# Tuning an antibody Fv against the toxin RelE

The target is the bacterial addiction module toxin RelE: MRIISKRTLVDFWLVHAAAQRPLDEWFRFVRRAEWENSQDIKRDFASASFLGDNRVVFNIGGNKFRLIVWVNYAAQAVYIKFIGTHAEYDKIDVEKI

The starting Fv has a heavy chain (HC) and a light chain (LC), each numbered sequentially: VH: EVQLVESGGGLVQPGGSLRLSCAASGFTLDDYDMSWVRQAPGKGLEWVATIADERGPTYYLDSVKGRFTISRDSSKNTLYLQMNSLRAEDTAVYYCAPDLWGDDDYWGQGTLVTVSS VL: DIQMTQSPSSLSASVGDRVTITCKASQNINGVLAWYQQKPGKAPKTLIYLASILNTGVPSRFSGSGSGTDFTLTISSLQPEDFATYFCLQSYSYLYTFGQGTKVEIK

Predicted complex (target, then binder):
């Protein structure tokens, strides 16, 4: 998948060092993934949640962080919409992400 | 700070060889599809070669295939373009850039290659 | 190979004009198209990637649209600093191909 962008992940883990290893592992895996549908994502990330409109929530570093992406399957692209702690995630309106 | 610095350009005779270098700082080259793009004087942009992530594969413009080799050295965080059997039509400014499909706007300043007798 | 046909090759416009530049791909590229701005003696800068997404720091007067084979860069109100050459690039599949460029001259 074409990931937009690693800079967003790097900027986050410069503030949240515990996120670096699990986000870098997520990035390296997803970069080489060829997802065509949500079942492909669920196969690769069993704890992923689906918000509709091709939006996906990943659990990062166990239960410490939440990553929300938008997926364009035709372009094989993944847009990072949100990365934060679980507490920050609980405060956001996911319908507006 | 993110920077890409190309070097190794110069004047060379037809049939000669040059190796271009692209030194990166502020990011890890292995995380990106790294490309060489060239521009002949007064002309448009032309994609030359890409090396996909840390393991390859590699891809080339048809007119340079078999003459040019793209590679990287992860320990030096440096991209290379080995150019053999140079022709007058290879005369251009050569840029390196990451992920030509993405938002990564880290183009180097370019290095001039002139192929002339 | 995917051919990119960019038009026009050059144009002149006044400050404040709406400018439209088009790229046509010889086959579907699934929106994997970028627009670059290049000023004389400088490296290209990414304006738009994935057909329609504005790059960070690019003024909102720039927009991209299109799908399938037909793509458009629009400058809603041309500014003096927009004097440049503009290129599209398909990076959907190898071999990657640029459009031939559009030189924008301000009257």
């Amino acid at each position: 998948m074409r990931i937009i962008s690693k800079r967003t992940l790097v900027d986050f883990w410069l503030v949240h060092a515990a996120a670096q290893r699990p986000l870098d592992e997520w990035f390296r895996f997803v970069r080489r993934a060829e997802w065509e549908n949500s079942q492909d994502i669920k196969r690769d990330f069993a704890s992923a949640s689906f918000l509709g409109d091709n939006r996906v929530v990943f659990n990062i570093g166990g239960n410490k962080f939440r990553l929300i992406v938008w997926v364009n399957y035709a372009a094989q692209a993944v847009y990072i919409k949100f990365i934060g702690t679980h507490a920050e995630y609980d405060k956001i309106d996911v319908e507006k992400i | 700070e993110v920077q890409l610095v190309e070097s190794g350009g110069g004047l060379v005779q037809p049939g000669g060889s040059l190796r271009l270098s692209c030194a990166a700082s502020g990011f890890t080259l292995d995380d990106y599809d790294m490309s060489w793009v060239r521009q002949a004087p007064g002309k448009g942009l032309e994609w030359v070669a890409t090396i996909a992530d840390e393991r390859g594969p590699t891809y080339y413009l048809d007119s340079v295939k078999g003459r040019f080799t793209i590679s990287r050295d992860s320990s030096k965080n440096t991209l290379y373009l080995q150019m053999n059997s140079l022709r007058a039509e290879d005369t251009a400014v050569y840029y390196c850039a990451p992920d030509l499909w993405g938002d990564d706007d880290y183009w180097g300043q370019g290095t001039l290659v002139t192929v002339s007798s | 190979d995917i051919q990119m046909t960019q038009s026009p090759s050059s144009l002149s416009a006044s400050v404040g004009d709406r400018v439209t530049i088009t790229c046509k791909a010889s086959q579907n590229i699934n929106g994997v198209l970028a627009w670059y701005q290049q000023k004389p003696g400088k490296a290209p800068k990414t304006l738009i990637y994935l057909a329609s997404i504005l790059n960070t720091g690019v003024p909102s007067r720039f927009s991209g649209s299109g799908s399938g084979t037909d793509f458009t860069l629009t400058i809603s109100s041309l500014q003096p600093e927009d004097f440049a050459t503009y290129f599209c690039l398909q990076s959907y599949s190898y071999l990657y191909t640029f459009g031939q460029g559009t030189k924008v001259e301000i009257k």

Every structure and binding outcome here comes from computational prediction, not from measurement.

## HC Y106F + LC V32I + LC I53D

Q: Which is predicted to bind RelE more strongly, this mutant or the starting design?

A: The starting design, which remains the parent, the best design so far and the base for the next mutant. HC Phe106 lacks the hydroxyl of tyrosine and loses the hydrogen bond to target Arg7. LC Ile32 still lies against target Arg2 and Ala75, and LC Asp53 adds a hydrogen bond to target Tyr79. Elsewhere, HC Asp99 loses its salt bridge to target Arg31, and LC Tyr92 its backbone hydrogen bond to target Arg2. These losses seem to outweigh the gain.

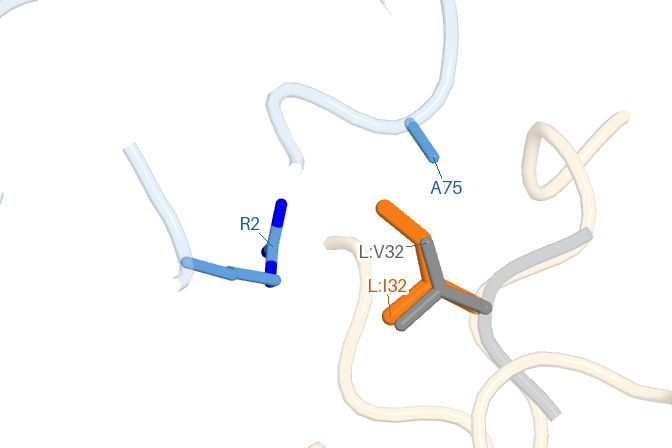
LC V32I beside target Arg2 and Ala75, with the old side chain gray, the new one orange and target residues blue. In every panel, a dashed line is a polar contact in that particular model; the text follows the consensus of the predictions, so the two can differ.

## HC D33P + LC N30D + LC I53D

Q: Are these substitutions likely to make the Fv stickier toward RelE?

A: No, it is predicted to be far less sticky, and no reliable binding pose emerges. In the parent, HC Asp33 pairs with target Arg31, while LC Asn30 and Ile53 touch target Ala74 and Tyr79. Proline cannot keep that salt bridge and may distort the loop.

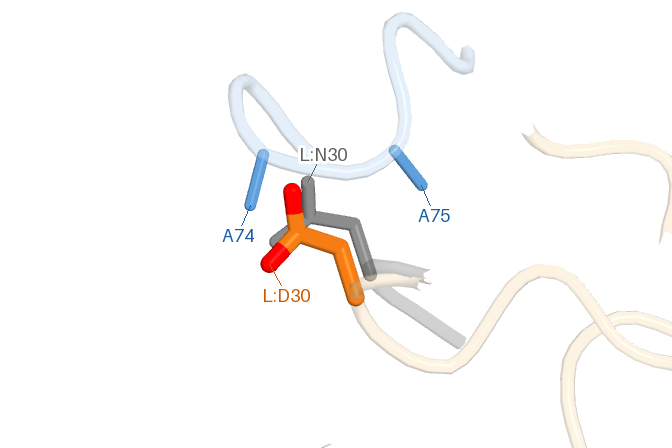
LC N30D near target Ala74 and Ala75, overlaid on the parent's pose.

## HC Y32I + HC D53Y + HC D103F

Q: With these changes, is modelled binding tightened or loosened?

A: Greatly loosened, by the look of the prediction. HC Tyr53 reaches target Arg31 and Arg32, and HC Phe103 trades a hydrogen bond to target Ser5 for packing against Ile4 and Ser5. But HC Ile32 finds no lasting partner, and target Arg31 loses its bonds to HC Asp31 and Asp99. New aromatic contacts apparently fail to repay the polar ones lost.

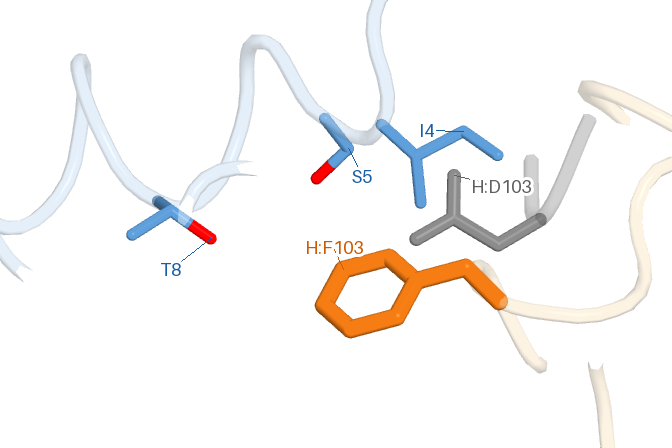
HC D103F with target Ile4, Ser5 and Thr8.

## HC E54D + LC I53K + LC Y92K

Q: Is this mutant expected to be a poorer binder than the parent?

A: No, it is predicted to be a better one, and it becomes the parent. HC Glu54 pairs only with target Arg28, whereas the shorter Asp54 bridges both Arg28 and Arg32, a plausible source of the gain, though it is not tested alone. Both lysines preserve existing contacts: LC Lys53 rests on target Tyr79, and LC Lys92 keeps the backbone hydrogen bond to target Arg2. LC Asn30 also gains a hydrogen bond to the backbone of target Ala74, while LC Leu50 leaves target Ile4.

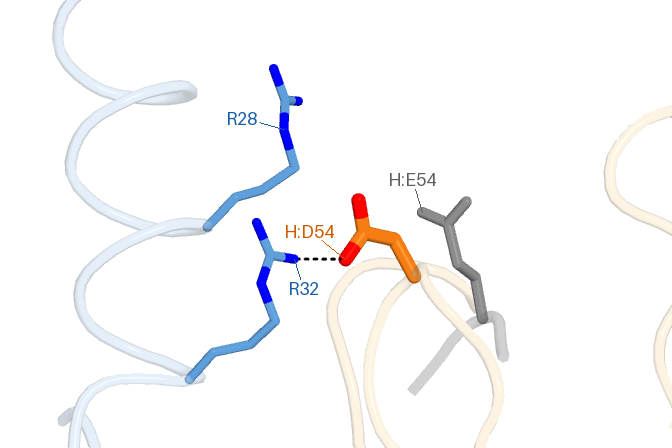
HC E54D with target Arg28 and Arg32.

## HC R55W + HC D103W + LC V32E

Q: What is the net effect of these substitutions on computed binding?

A: A large predicted loss, with no dependable pose. HC R55W removes a positive charge near target Arg32, which sounds helpful. However, HC D103W adds bulk where the parent's aspartate now lies against target Ile4, and LC V32E puts a charge where valine meets target Arg2 and Ala75. Crowding or a buried charge could be responsible.

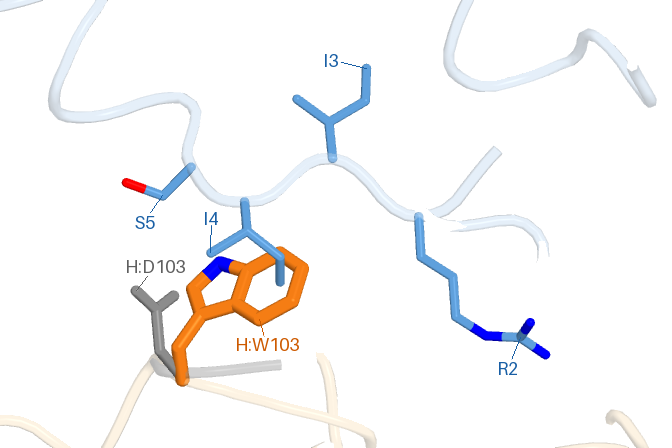
HC D103W overlaid on the parent's pose, with target Arg2, Ile3, Ile4 and Ser5.

## HC D53Y + LC L50V + LC S91R

Q: Is this combination deleterious to predicted binding?

A: Yes, severely, and the complex cannot be modelled with confidence. In the parent, LC Ser91 makes a backbone hydrogen bond to target Arg2, so an arginine here may bring like charges together. LC Val50 shortens a side chain that touches target Tyr79, and HC Tyr53 removes an acid near target Arg31 and Arg32.

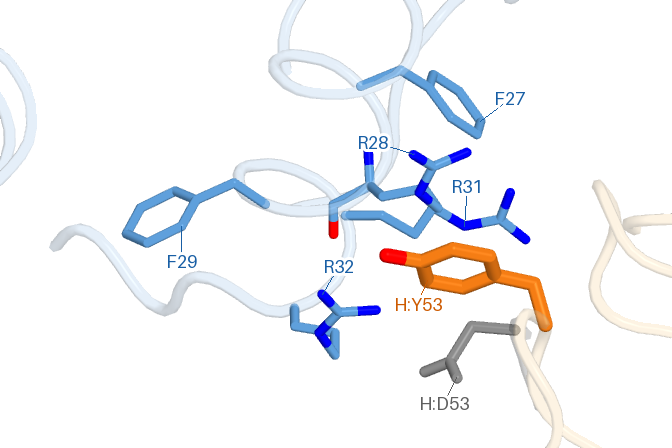
HC D53Y placed on the parent's pose, near target Arg28, Arg31 and Arg32.

## HC Y32F + HC Y106F + LC Y49N

Q: Rank this mutant against the parent: which should bind more strongly?

A: The parent, by a wide predicted margin. HC Phe32 settles against target Lys6, but HC Phe106 again gives up target Arg7, and LC Asn49 loses the packing that tyrosine makes with target Ile4. LC Leu50 and Lys53 pick up contacts, while LC Val32 and Lys92 let go of target Arg2. Taking a ring away from nonpolar Ile4 may be part of the cost.

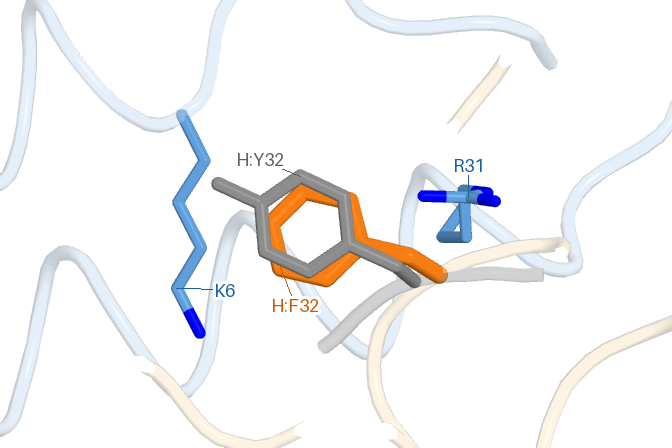
HC Y32F with target Lys6 and Arg31.

## HC D31G + LC V32R + LC Y49W

Q: Is this set likely to make the binder stickier?

A: No, the prediction is much weaker binding, without a settled pose. Glycine strips away the HC Asp31 side chain, which forms a salt bridge with target Lys6. LC Arg32 places a positive charge by target Arg2, and LC Trp49 may be too large for the space beside target Ile4.

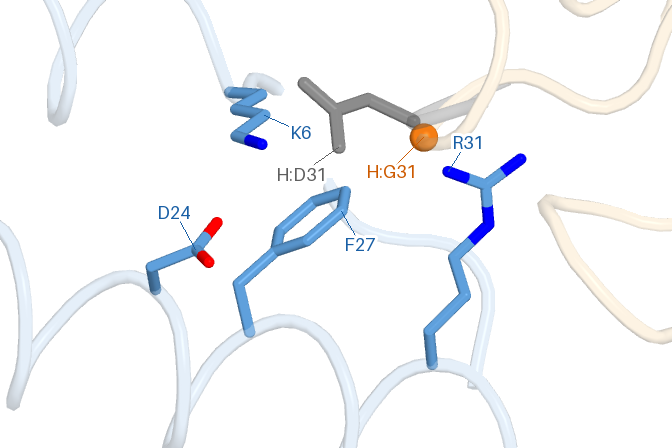
HC D31G superimposed on the parent's pose, with target Lys6, Asp24, Phe27 and Arg31.

## HC D54K + HC R55I + HC G102I

Q: Do these substitutions tighten or loosen the modelled grip?

A: They loosen it sharply, as computed. HC Lys54 reverses the charge that pairs with target Arg28 and Arg32, and both salt bridges disappear. HC Ile55 makes no stable contact. HC Ile102 does reach target Ile4, but neighboring HC Trp101 loses target Ile3, and LC Val32 and Lys92 lose target Arg2. Filling the space at a glycine may displace what surrounds it.

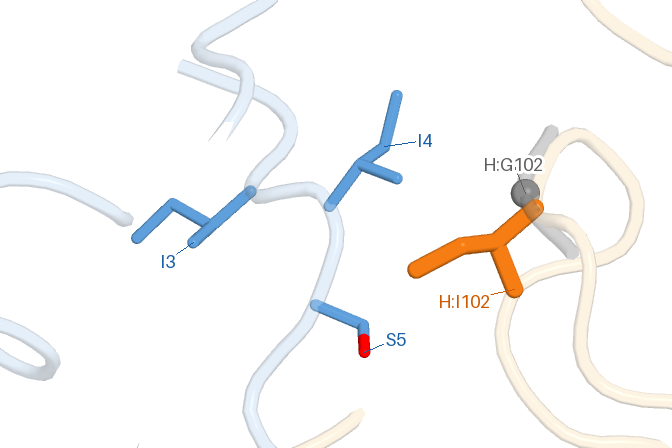
HC G102I with target Ile3, Ile4 and Ser5.

## HC Y32F + HC D54E + HC D99M

Q: Does this mutant come out as a poorer binder than the parent?

A: Yes, far poorer in the prediction, with no trustworthy pose. Neutral HC Met99 cannot keep the salt bridge to target Arg31. HC Glu54 restores the longer acid that pairs only with target Arg28 in the starting design, and HC Y32F alters a residue that only grazes the target. Their separate effects are unknown.

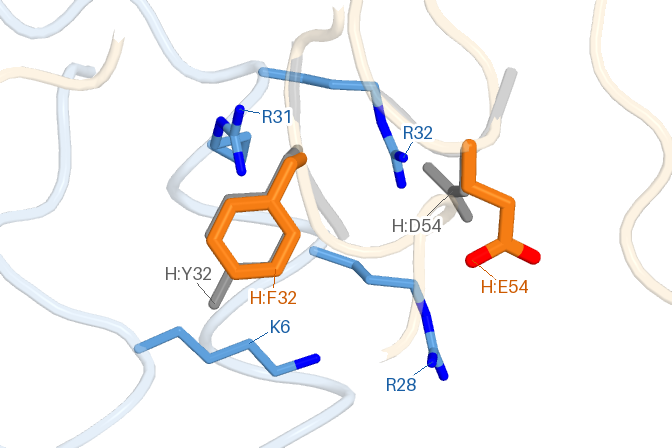
HC Y32F + HC D54E overlaid on the parent's pose, with target Lys6, Arg28, Arg31 and Arg32.

## HC D33W + HC G102V + LC L50I

Q: What is the net result of altering the parent this way?

A: A heavy loss in predicted binding, and the placement on RelE is uncertain. HC Trp33 swaps an acid paired with target Arg31 for a bulky ring. HC Val102 and LC Ile50 both branch close to the backbone, which may fit poorly near target Ile4 and Tyr79.

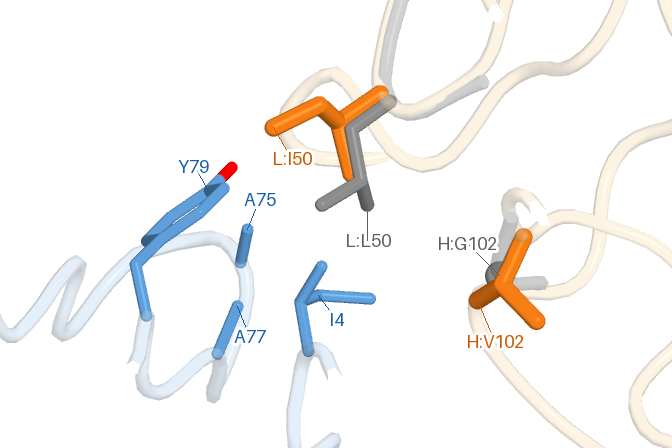
LC L50I + HC G102V set on the parent's pose, with target Ile4, Ala75, Ala77 and Tyr79.

## HC R55K + HC Y106D + LC L50Q

Q: Are these substitutions deleterious to binding?

A: No, they are predicted to be about neutral, and the parent is kept. HC Asp106 replaces the hydrogen bond to target Arg7 with a salt bridge, and HC Lys55 stays clear of target Arg32. LC Gln50 touches target Ile4 and hydrogen-bonds to Tyr79. Around target Arg31 and Arg2, new hydrogen bonds form while contacts from HC Asp99, LC Val32 and LC Lys92 lapse. Gains and losses appear to cancel.

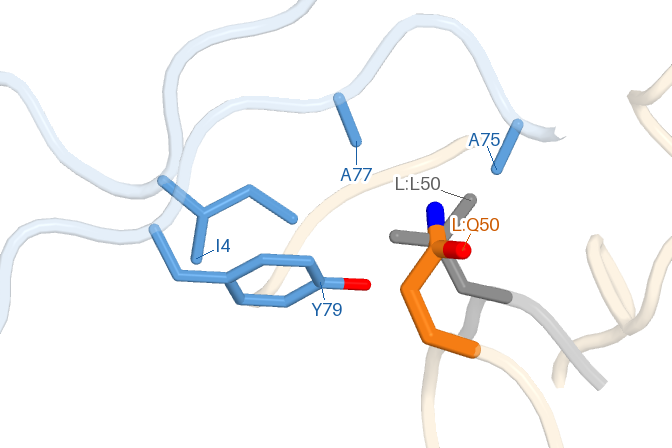
LC L50Q with target Ile4, Ala75, Ala77 and Tyr79.

## HC D99K + HC D103M + LC Y49F

Q: Between this mutant and the parent, which looks the stronger binder?

A: The parent is predicted to be much stronger, and the mutant has no convincing pose. HC Lys99 puts a positive charge where aspartate pairs with target Arg31, so repulsion is a reasonable suspect. HC Met103 and LC Phe49 both change side chains that lie against target Ile4, with effects that cannot be separated here.

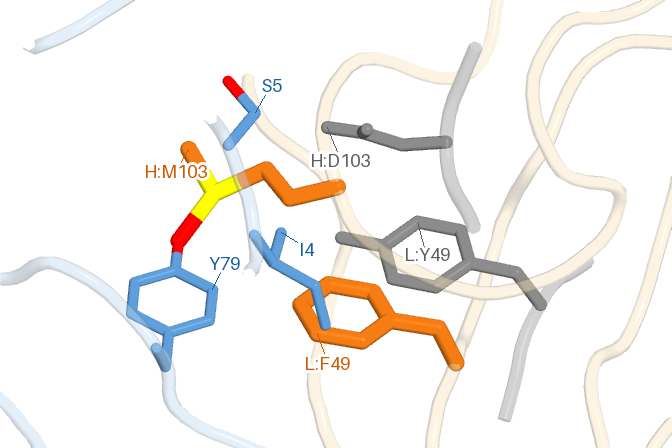
LC Y49F + HC D103M with target Ile4, Ser5 and Tyr79.

## HC D33Y + HC D54F + LC Y49K

Q: Should these changes make the Fv stickier?

A: No, it is expected to be far less sticky, and no clear pose is found. Rings replace the two HC acids that pair with target Arg28, Arg31 and Arg32, while LC Lys49 brings a charge next to nonpolar target Ile4. All three make the Fv more positive, which probably suits this basic surface badly.

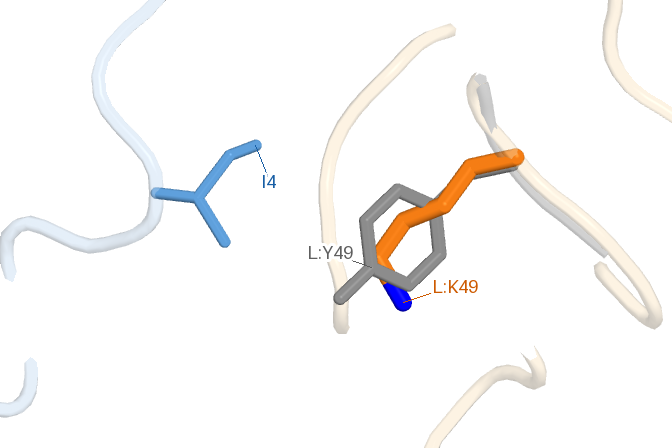
LC Y49K beside target Ile4, overlaid on the parent's pose.

## HC D33E + HC D103N + LC Y49F

Q: With this trio, is binding tightened or loosened?

A: Tightened, according to the prediction, and this mutant becomes the parent. LC Phe49 contacts target Tyr79 as well as Ile4, and HC Asn103 stays against Ile4 without a charge. LC Leu50 gains target Ile4 and Ala77, and LC Lys53 reaches target Trp70. Meanwhile HC Glu33 and Asp99 no longer pair with target Arg31, and LC Val32 and Lys92 release target Arg2. Better nonpolar packing may more than cover those losses, though no single substitution can be credited.

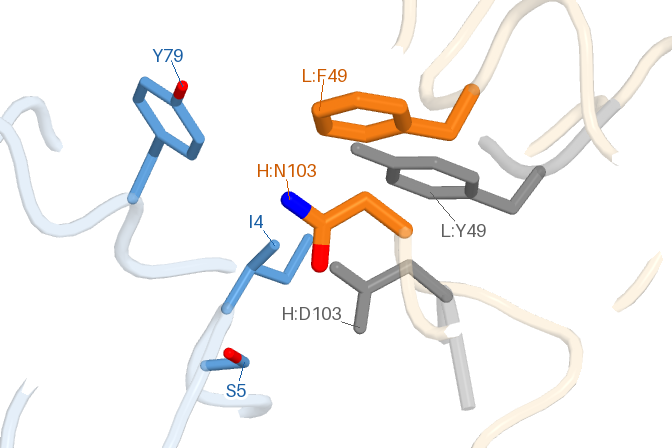
HC D103N + LC Y49F with target Ile4, Ser5 and Tyr79.

## HC D31Y + HC W101K + LC K53F

Q: Is this mutant a poorer binder than its parent?

A: Yes, a much poorer one as modelled. HC Tyr31 touches target Val10 and Trp13 but forfeits the salt bridges to Lys6 and Arg28. HC Trp101 spans target Arg2, Ile3 and Ile4, whereas lysine reaches only Arg2. LC Phe53 keeps the contact with target Trp70, and LC Tyr96 loses its hydrogen bond to target Arg2. The HC substitutions look the likelier causes.

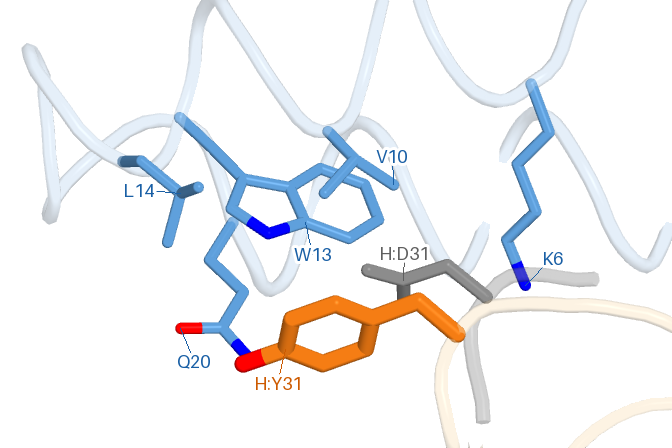
HC D31Y with target Lys6, Val10 and Trp13, the parent overlaid on the mutant's pose.

## HC D99I + HC W101Q + LC N30I

Q: On balance, what do these substitutions do to binding?

A: They bring a large computed loss and leave the pose unresolved. HC Gln101 lacks the broad ring that covers target Arg2 through Ile4, and LC Ile30 cannot supply asparagine's hydrogen bond to the backbone of target Ala74. HC Asp99 only brushes target Ile3 in this parent, so its contacts say little about replacing it.

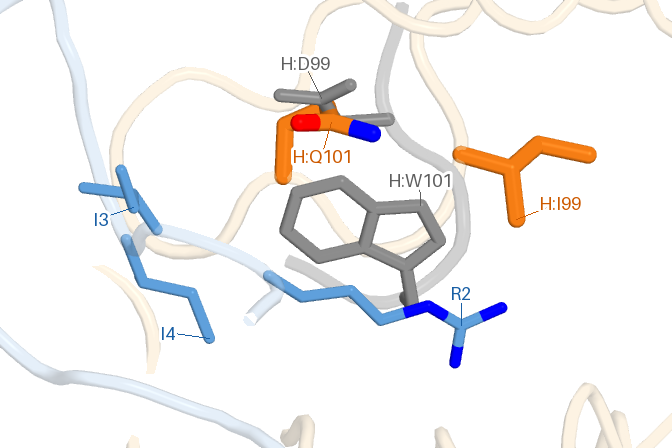
HC W101Q + HC D99I placed on the parent's pose, with target Arg2, Ile3 and Ile4.

## HC G26E + HC D99E + LC L50A

Q: Is this combination deleterious to binding of RelE?

A: Yes, it is predicted to be deleterious, so the parent stays. HC Glu26 and Glu99, like the residues they replace, hardly reach the target. LC Ala50 touches target Tyr79 but gives up leucine's packing against Ile4 and Ala77. That may explain the decline, despite added contacts from HC Tyr32 and LC Lys53.

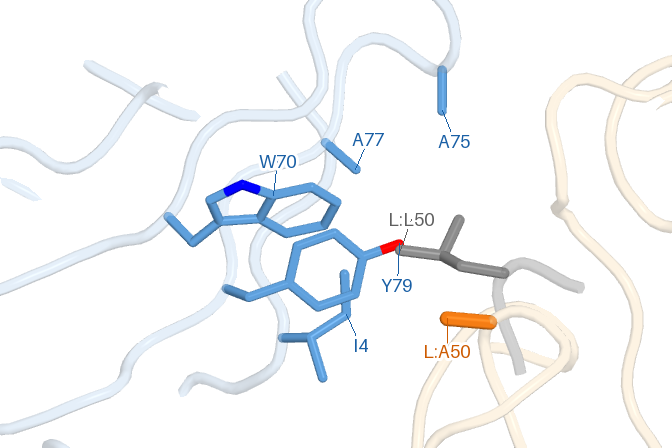
LC L50A with target Ile4, Trp70, Ala75, Ala77 and Tyr79.

## What RelE wants from a binder

The best design carries HC D33E + HC E54D + HC D103N + LC Y49F + LC I53K + LC Y92K, and it is predicted to bind far better than the starting Fv.

Its sequence is: VH: EVQLVESGGGLVQPGGSLRLSCAASGFTLDDYEMSWVRQAPGKGLEWVATIADDRGPTYYLDSVKGRFTISRDSSKNTLYLQMNSLRAEDTAVYYCAPDLWGNDDYWGQGTLVTVSS VL: DIQMTQSPSSLSASVGDRVTITCKASQNINGVLAWYQQKPGKAPKTLIFLASKLNTGVPSRFSGSGSGTDFTLTISSLQPEDFATYFCLQSKSYLYTFGQGTKVEIK

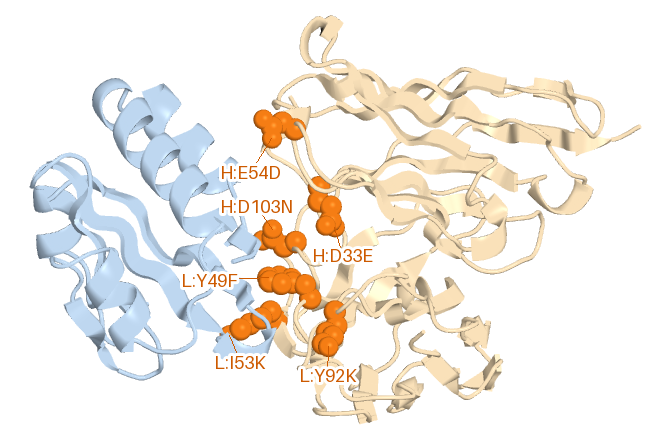
The whole final complex, with RelE pale blue, the Fv pale orange and side chains that differ from the start as orange spheres.

The predictions favor short acids facing the target's basic helices. HC Asp31 pairs with target Lys6 and Arg28, and HC Asp53 and Asp54 both pair with target Arg32. Salt bridges to target Arg31 appear dispensable, since the best design has none, yet every mutant that removes the acid at HC 33 or 99 fares much worse.

Over the target's strands, they favor aromatic and nonpolar packing centered on target Ile4. HC Trp101, LC Phe49 and LC Leu50 converge there, alongside the neutral HC Asn103. Nearby, LC Lys53 lies against target Trp70 and LC Val32 against target Ala75. Hydrogen bonds complete the interface, from LC Asn30 to the backbone of target Ala74, and from LC Tyr96 and the LC Ser91 backbone to target Arg2.

The predictions disfavor combinations that replace the helix-facing acids with bases or rings, set arginine beside target Arg2, enlarge HC Gly102, or remove the ring at HC 101 or LC 49. Because every mutant changes three residues at once, these preferences are inferences from combinations.